Student: The target is endo alpha-1,4 polygalactosaminidase from Actinomycetes: MRVGRSAVEADNPDSYTRSGGRLTESQALAFATLLTARAHRSGLAIGQKNGADLAAAGKRTVGFDFAVVEECQVYDECAAYTDVYGRQVYEIEYTDNGRSAYAEACAAQGRSISVTLRDRDVVPRGAAGYVNRHC

The starting nanobody, numbered sequentially, is: QVQLVESGGGLVRPGGSLRLSCAASGSISSIVAVGWYRQAPGKQRELVARITKSGKIGYADSVKGRFTISRDNAKNAVYLQMNSLKPEDTAVYYCNAESSGWYRQSYWGQGTQVTVSS

A model of the two together, with the target as the first chain:
Amino acid sequence: MRVGRSAVEADNPDSYTRSGGRLTESQALAFATLLTARAHRSGLAIGQKNGADLAAAGKRTVGFDFAVVEECQVYDECAAYTDVYGRQVYEIEYTDNGRSAYAEACAAQGRSISVTLRDRDVVPRGAAGYVNRHC
Amino acid sequence: QVQLVESGGGLVRPGGSLRLSCAASGSISSIVAVGWYRQAPGKQRELVARITKSGKIGYADSVKGRFTISRDNAKNAVYLQMNSLKPEDTAVYYCNAESSGWYRQSYWGQGTQVTVSS
Repeated sequence: MRVGRSAVEADNPDSYTRSGGRLTESQALAFATLLTARAHRSGLAIGQKNGADLAAAGKRTVGFDFAVVEECQVYDECAAYTDVYGRQVYEIEYTDNGRSAYAEACAAQGRSISVTLRDRDVVPRGAAGYVNRHC
Repeated sequence: QVQLVESGGGLVRPGGSLRLSCAASGSISSIVAVGWYRQAPGKQRELVARITKSGKIGYADSVKGRFTISRDNAKNAVYLQMNSLKPEDTAVYYCNAESSGWYRQSYWGQGTQVTVSS
């Protein structure tokens, strides 16, 4: 989980699968609910990262306040998030999918949600290949 | 888990055609997109074509009008029809599948060589 001044992002709530065990969807939702409860007790907003199929459960059951979503334009998933979170969706598109994907994302939802274009490797500002644009 | 097996690569003269096939097996119900990438010697792997679960198709600019992606859901297969092949299309072509869910997994085939040469 990453922490900002007033918000946090739950990084891949099913990441325990990578550590040699598999979580059921129910266990992942239960763990995420513990994270949201802790964040909210501390006065922080907390968002889901990705998980288009689970957005409704994420907001209504788990208690996520927003969504950070990668490549939803490319995968045709943006509506799955915006139907649930409205304007509280933060879309990231990547340069290696071509500039037309970002332009299309901006045209489709750039007036209602944050749409950011980044380089795939997310290098620091000043490094070769750095891209950070928004619409 | 998802397994992908490519076929259909080979040697062809400029202007020729090839059809690549990718057979998918395993837990495929969660796949949100399937497609083709290619990697030429000394270059980064690049997207060629992608088709999403909803049927949205994207092509790299370099192949638009020459290549066609399609799929057969009954056979769990995705195809790349490659027409008007150029030497620049020479590469290893990889089938790719992306899962849905909070953890997005990428699955890759072994690759099939396409060589366009006189």

Tutor: All structures and effects here come from prediction and may not reflect real binding.

Student: After R50V+E98Q, does predicted binding go down?

Tutor: No, it goes up, and this mutant becomes the parent. In the binder's CDR2, Arg50 packs against target Val74 and Tyr75 and hydrogen-bonds to Asn97, whereas valine only grazes Val74. In CDR3, Gln98 keeps glutamate's packing on Tyr75 and adds a hydrogen bond. The pose shifts, bringing framework Tyr37 to target Asn97 and framework Arg45 to target Asp96, though also near the like-charged Arg120.

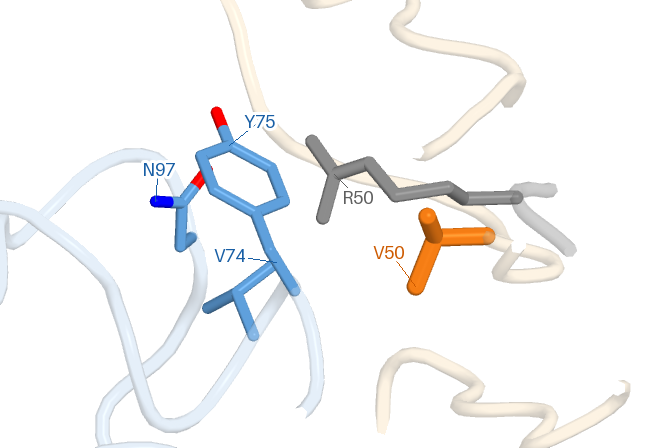
R50V beside target Val74, Tyr75 and Asn97, with the old side chain gray, the new orange and target residues blue. Each close-up shows one of several predicted models, with close polar atoms joined by dashes; some don't hold up in repeat predictions, and the text doesn't count them.

Student: Is predicted binding preserved, improved or reduced following K56R+R104D?

Tutor: Greatly reduced, with no reliable pose. The parent's Lys56 touches target Asp76 and hydrogen-bonds to the Gln73 backbone, while its Arg104 lies against Tyr75 and forms a salt bridge with Glu71. Aspartate would probably repel that glutamate.

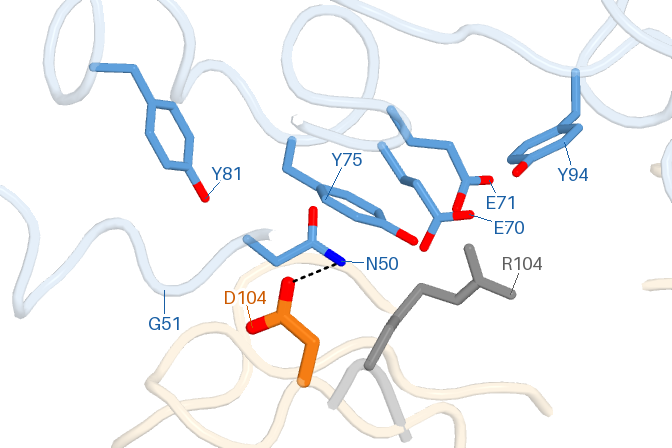
R104D with target Glu70, Glu71 and Tyr75.

Student: Does Q98K+W102F compromise modelled recognition of the target?

Tutor: Yes, it does. Lys98 still rests on target Tyr75 but loses the hydrogen bond. Phe102, like tryptophan, meets the target's hydrophobic Leu29, Leu54 and Phe64, but trades Ala32 and Gly51 for Gln48. Framework Arg45 also leaves target Asp96 and Arg120. Either substitution could be responsible.

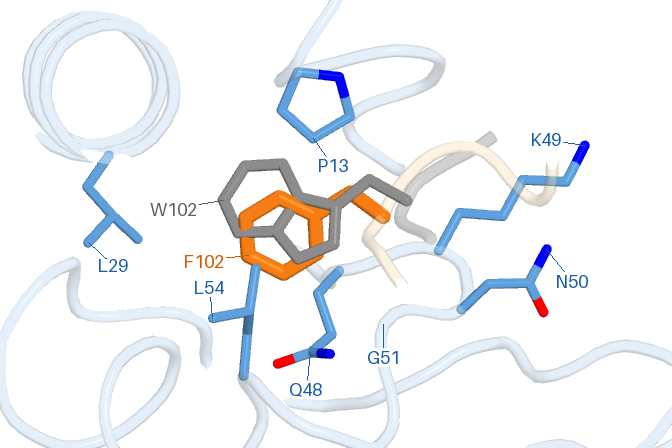
W102F with target Leu29, Gln48 and Leu54.

Student: What is the expected binding consequence of S54A+Y103H?

Tutor: None, roughly, so the parent stays. Ala54 loses serine's hydrogen bond to target Asp76. His103, replacing a tyrosine with no lasting contact, touches target Asn12 and hydrogen-bonds to Asp14. Loss and gain may cancel.

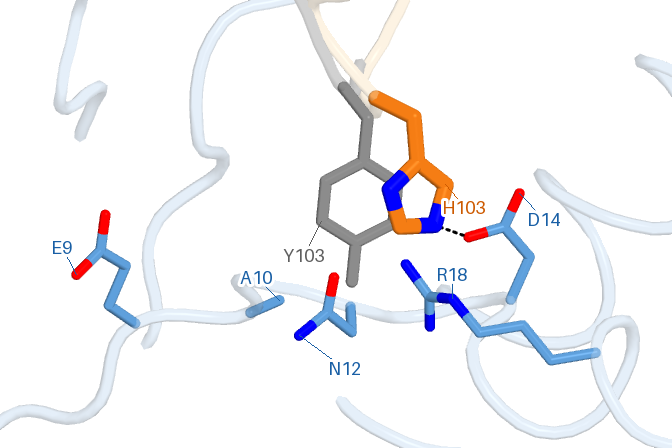
Y103H with target Asn12 and Asp14.

Student: With S54D+G101V, does predicted binding drop?

Tutor: Yes, steeply, and the model cannot place the binder confidently. Asp54 would put a negative charge where serine hydrogen-bonds to target Asp76. The parent's Gly101 makes a backbone hydrogen bond with target Gly51, which branched valine might hinder.

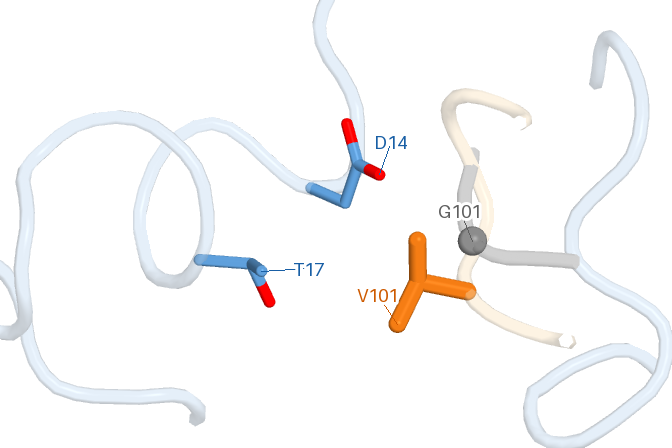
G101V with target Asp14 and Thr17.

Student: Does Q98V+R104Y preserve, improve or reduce computed binding?

Tutor: It reduces it sharply, leaving no trustworthy pose. Valine cannot make Gln98's hydrogen bond to target Tyr75, and tyrosine cannot make Arg104's salt bridge to target Glu71. Both mutants lacking Arg104 fare badly, suggesting its charge matters, though neither isolates it.

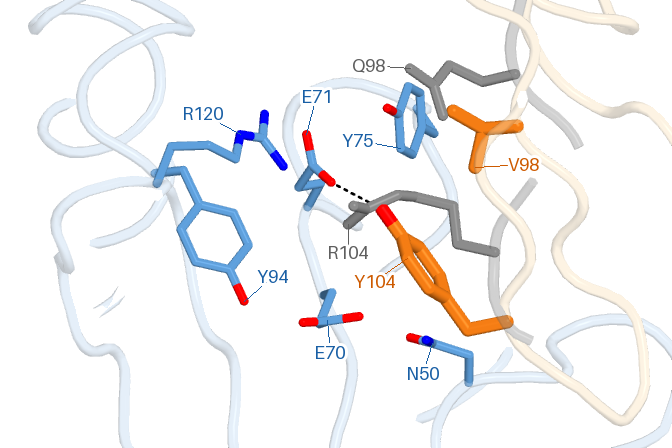
Q98V+R104Y with target Glu70, Glu71 and Tyr75.

Student: Is predicted recognition compromised by G101D+Y103F?

Tutor: Yes. Asp101 loses the backbone hydrogen bond and only brushes target Gly51. Phe103 gains packing on target Asn12, Pro13 and Tyr16, and binder Ser100 hydrogen-bonds to target Asp53, but these apparently do not compensate. Another acid may be unwelcome in this region.

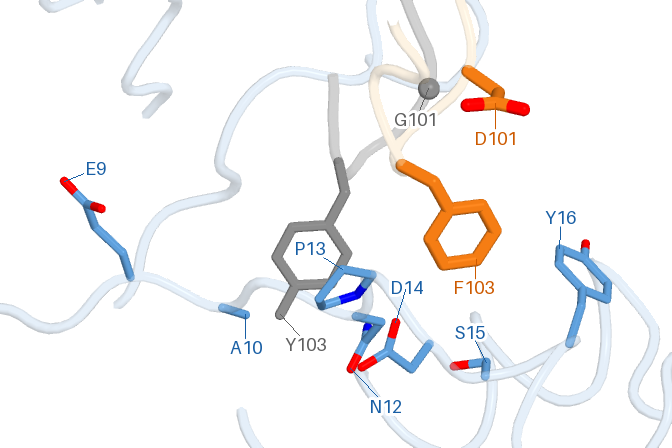
G101D+Y103F with target Asn12, Pro13 and Tyr16.

Student: What verdict describes the predicted binding effect of V32I+W102F?

Tutor: Improvement, making this the parent. In CDR1, the longer Ile32 packs against target Tyr75 and Glu77, which valine hardly reaches. Phe102 retains Leu29, Gly51, Leu54 and Phe64 on the target, exchanging Ala32 for Gln48. Arg45 again leaves target Asp96 and Arg120. Since Phe102 is tolerated here, Lys98 becomes the likelier cause of the earlier decline.

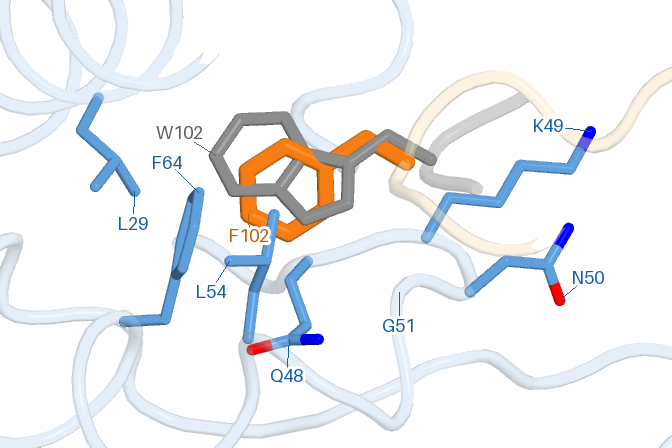
W102F with target Leu29, Gln48, Leu54 and Phe64.

Student: After T52Y+K56F, is binding expected to fall?

Tutor: Yes, a long way, and no dependable pose emerges. The parent's Thr52 sits against target Tyr75, where a tyrosine may not fit. Phenylalanine also cannot supply Lys56's hydrogen bond to the target's Gln73 backbone, or its positive charge beside Asp76.

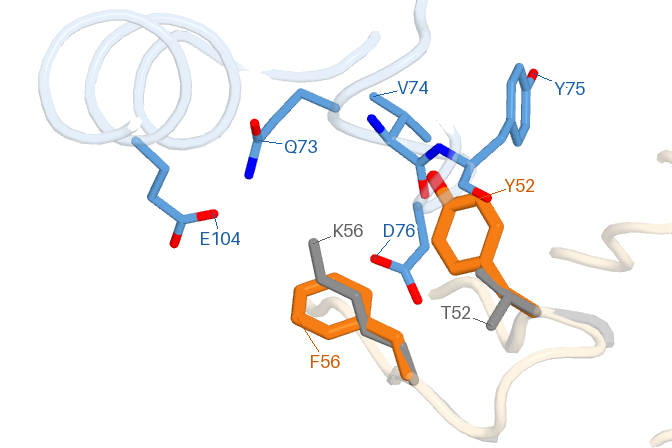
T52Y+K56F laid onto the parent's pose, with target Gln73, Tyr75 and Asp76.

Student: Following K53R+Y103D, is modelled binding preserved, improved or reduced?

Tutor: Improved, and both substitutions carry forward. Binder Lys53 has no persistent contact, but arginine forms a salt bridge with the target's Asp53. Asp103 packs against target Asn12, whereas tyrosine only skims Asp14. The salt bridge is a plausible explanation, though the substitutions are not separated.

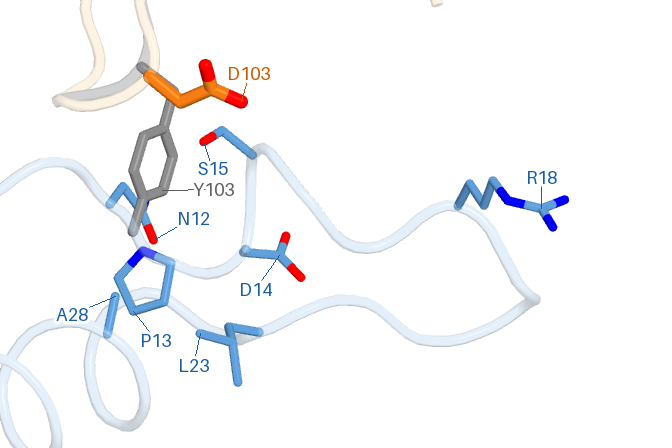
Y103D with target Asn12, Pro13 and Asp14.

Student: Does A33G+Q105I compromise predicted recognition?

Tutor: No, recognition improves, giving a new parent. Gly33 gives up most of alanine's contact with target Tyr75, and position 105 makes no steady contact before or after. Elsewhere, binder Val50 now packs on Tyr75 and Arg104 regains its salt bridge to target Glu71, while Gln98 loses its Tyr75 hydrogen bond. Removing a methyl group may let the neighbours settle, but the direct contacts don't explain the gain.

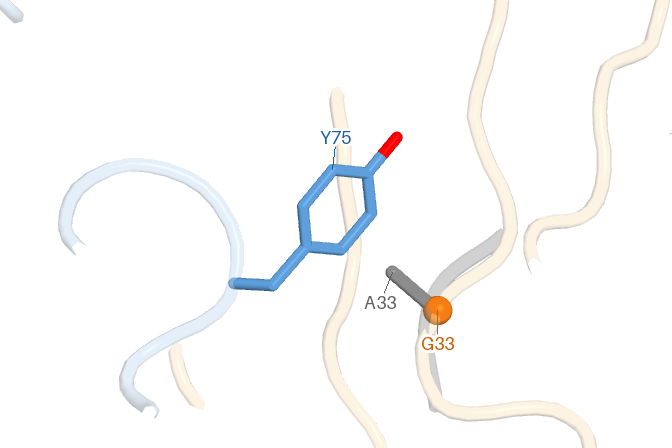
A33G with target Tyr75.

Student: What does V50R+T52V do to computed binding?

Tutor: Nothing, more or less, so it isn't kept. Arg50 maintains packing on target Tyr75, adds Val74, and hydrogen-bonds to Tyr75 and Asn97. Val52 packs on Tyr75 like the similarly sized threonine. However, binder Ile32 loses target Glu77, and Arg104 comes off Tyr75, perhaps offsetting the gains.

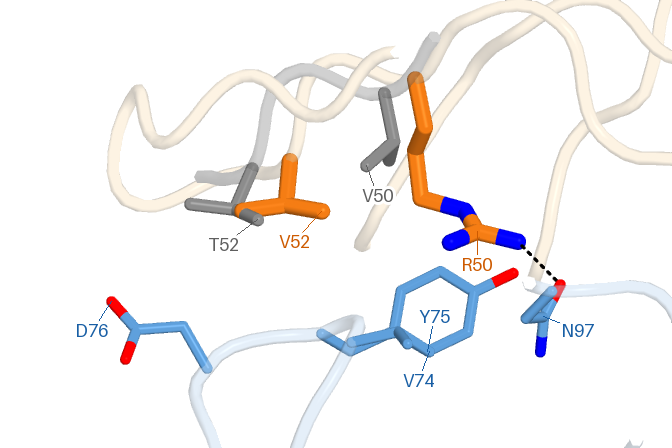
V50R+T52V with target Val74, Tyr75 and Asn97.

Student: Does predicted binding go down after F102L+D103N?

Tutor: No, it stays about level, and the parent stands. Leu102 keeps target Gln48 and Leu54 but loses phenylalanine's contacts with Pro13, Leu29 and Gly51. Asn103, like aspartate in this parent, makes only glancing contact near target Asp14. Binder Arg104 loses its packing on Tyr75. The contacts don't show why these losses cost so little.

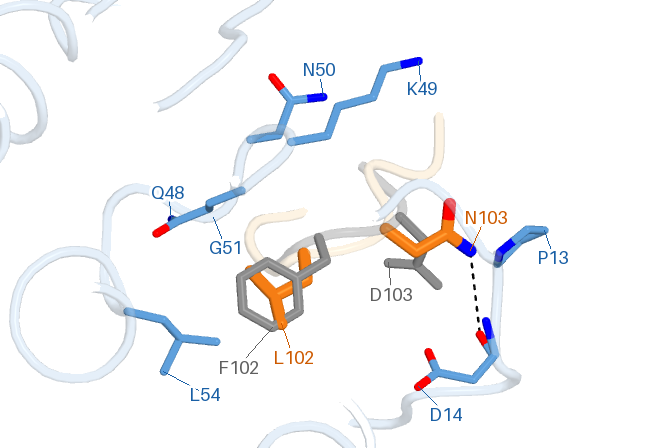
F102L+D103N with target Asp14, Gln48 and Leu54.

Student: Is expected binding preserved, improved or reduced with I32R+G101N?

Tutor: Roughly preserved, so the parent is unchanged. Arg32 keeps isoleucine's packing on target Tyr75 and Glu77, adding a salt bridge to Glu77 and a hydrogen bond to the Glu70 backbone. Asn101 restores the backbone hydrogen bond to target Gly51, so glycine isn't required. Binder Gln98 hydrogen-bonds to Glu71 and Tyr75, and Arg104 gains Glu70 but leaves Tyr75. The cost of removing water from these polar groups may cancel their benefit.

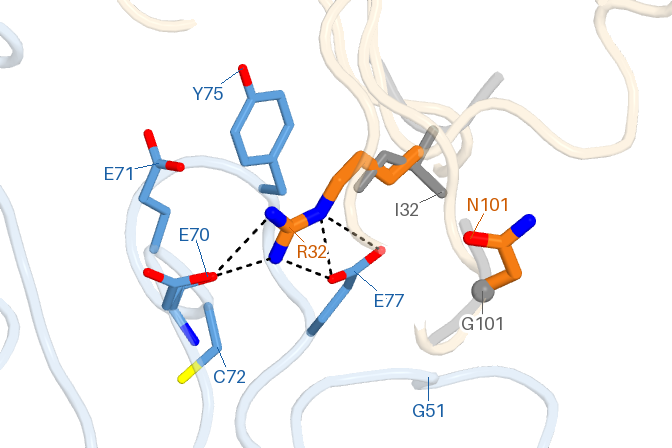
I32R+G101N with target Gly51, Glu70, Tyr75 and Glu77.

Student: Does T52Y+R53E compromise recognition in the model?

Tutor: Yes, severely, with no credible pose. Tyr52 may again crowd target Tyr75, where threonine packs, and Glu53 would turn arginine's attraction to target Asp53 into repulsion.

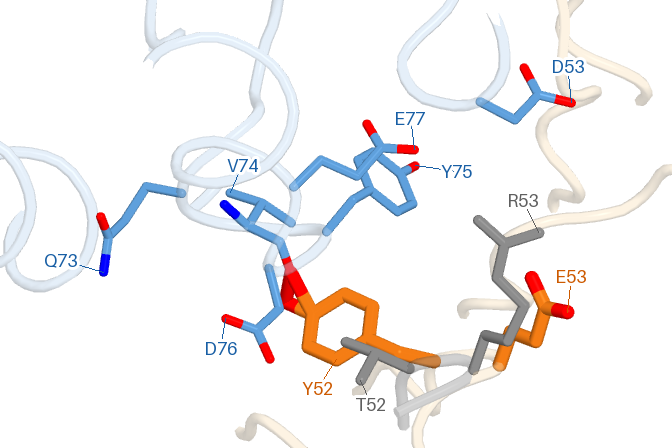
T52Y+R53E with target Asp53 and Tyr75.

Student: Which design is best overall?

Tutor: The one carrying V32I+A33G+R50V+K53R+E98Q+W102F+Y103D+Q105I, predicted to be far better than the start, with a confidently modelled interface: QVQLVESGGGLVRPGGSLRLSCAASGSISSIIGVGWYRQAPGKQRELVAVITRSGKIGYADSVKGRFTISRDNAKNAVYLQMNSLKPEDTAVYYCNAQSSGFDRISYWGQGTQVTVSS

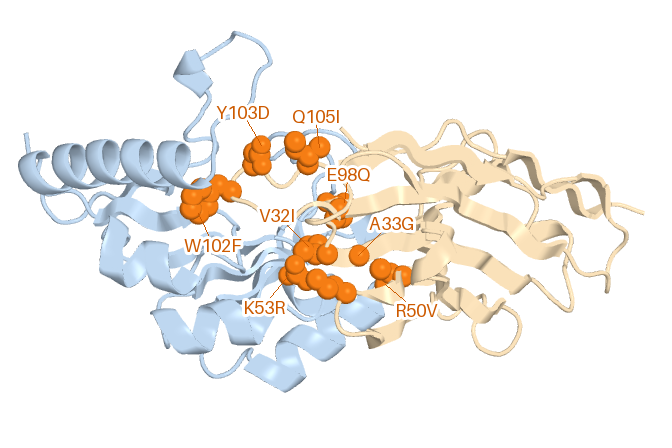
The final complex, with the target pale blue, the binder pale orange and side chains differing from the start as orange spheres.

Student: What does this target want from a binder?

Tutor: The predictions favor close packing around target Tyr75, supplied by binder Ile32, Val50, Thr52, Gln98 and Arg104, with a compact side chain at 52. Arginine is tolerated at 32 and 50. Binder position 102 suits a hydrophobic side chain, here phenylalanine against target Pro13, Leu29 and Leu54.

The target's acids favor positive charges and hydrogen-bond donors: binder Arg53 for Asp53, Arg104 for Glu71, and Ser54 and Lys56 for Asp76. Framework Tyr37, Arg45 and Leu47 add contacts at target Asp96 and Asn97. Binder position 103 is permissive.

The predictions argue against acids at binder positions 53, 54, 101 and 104, tyrosine at 52, lysine or valine at 98, valine at 101, and replacing Lys56 or Arg104. Each warning comes from paired substitutions, so individual blame remains an inference.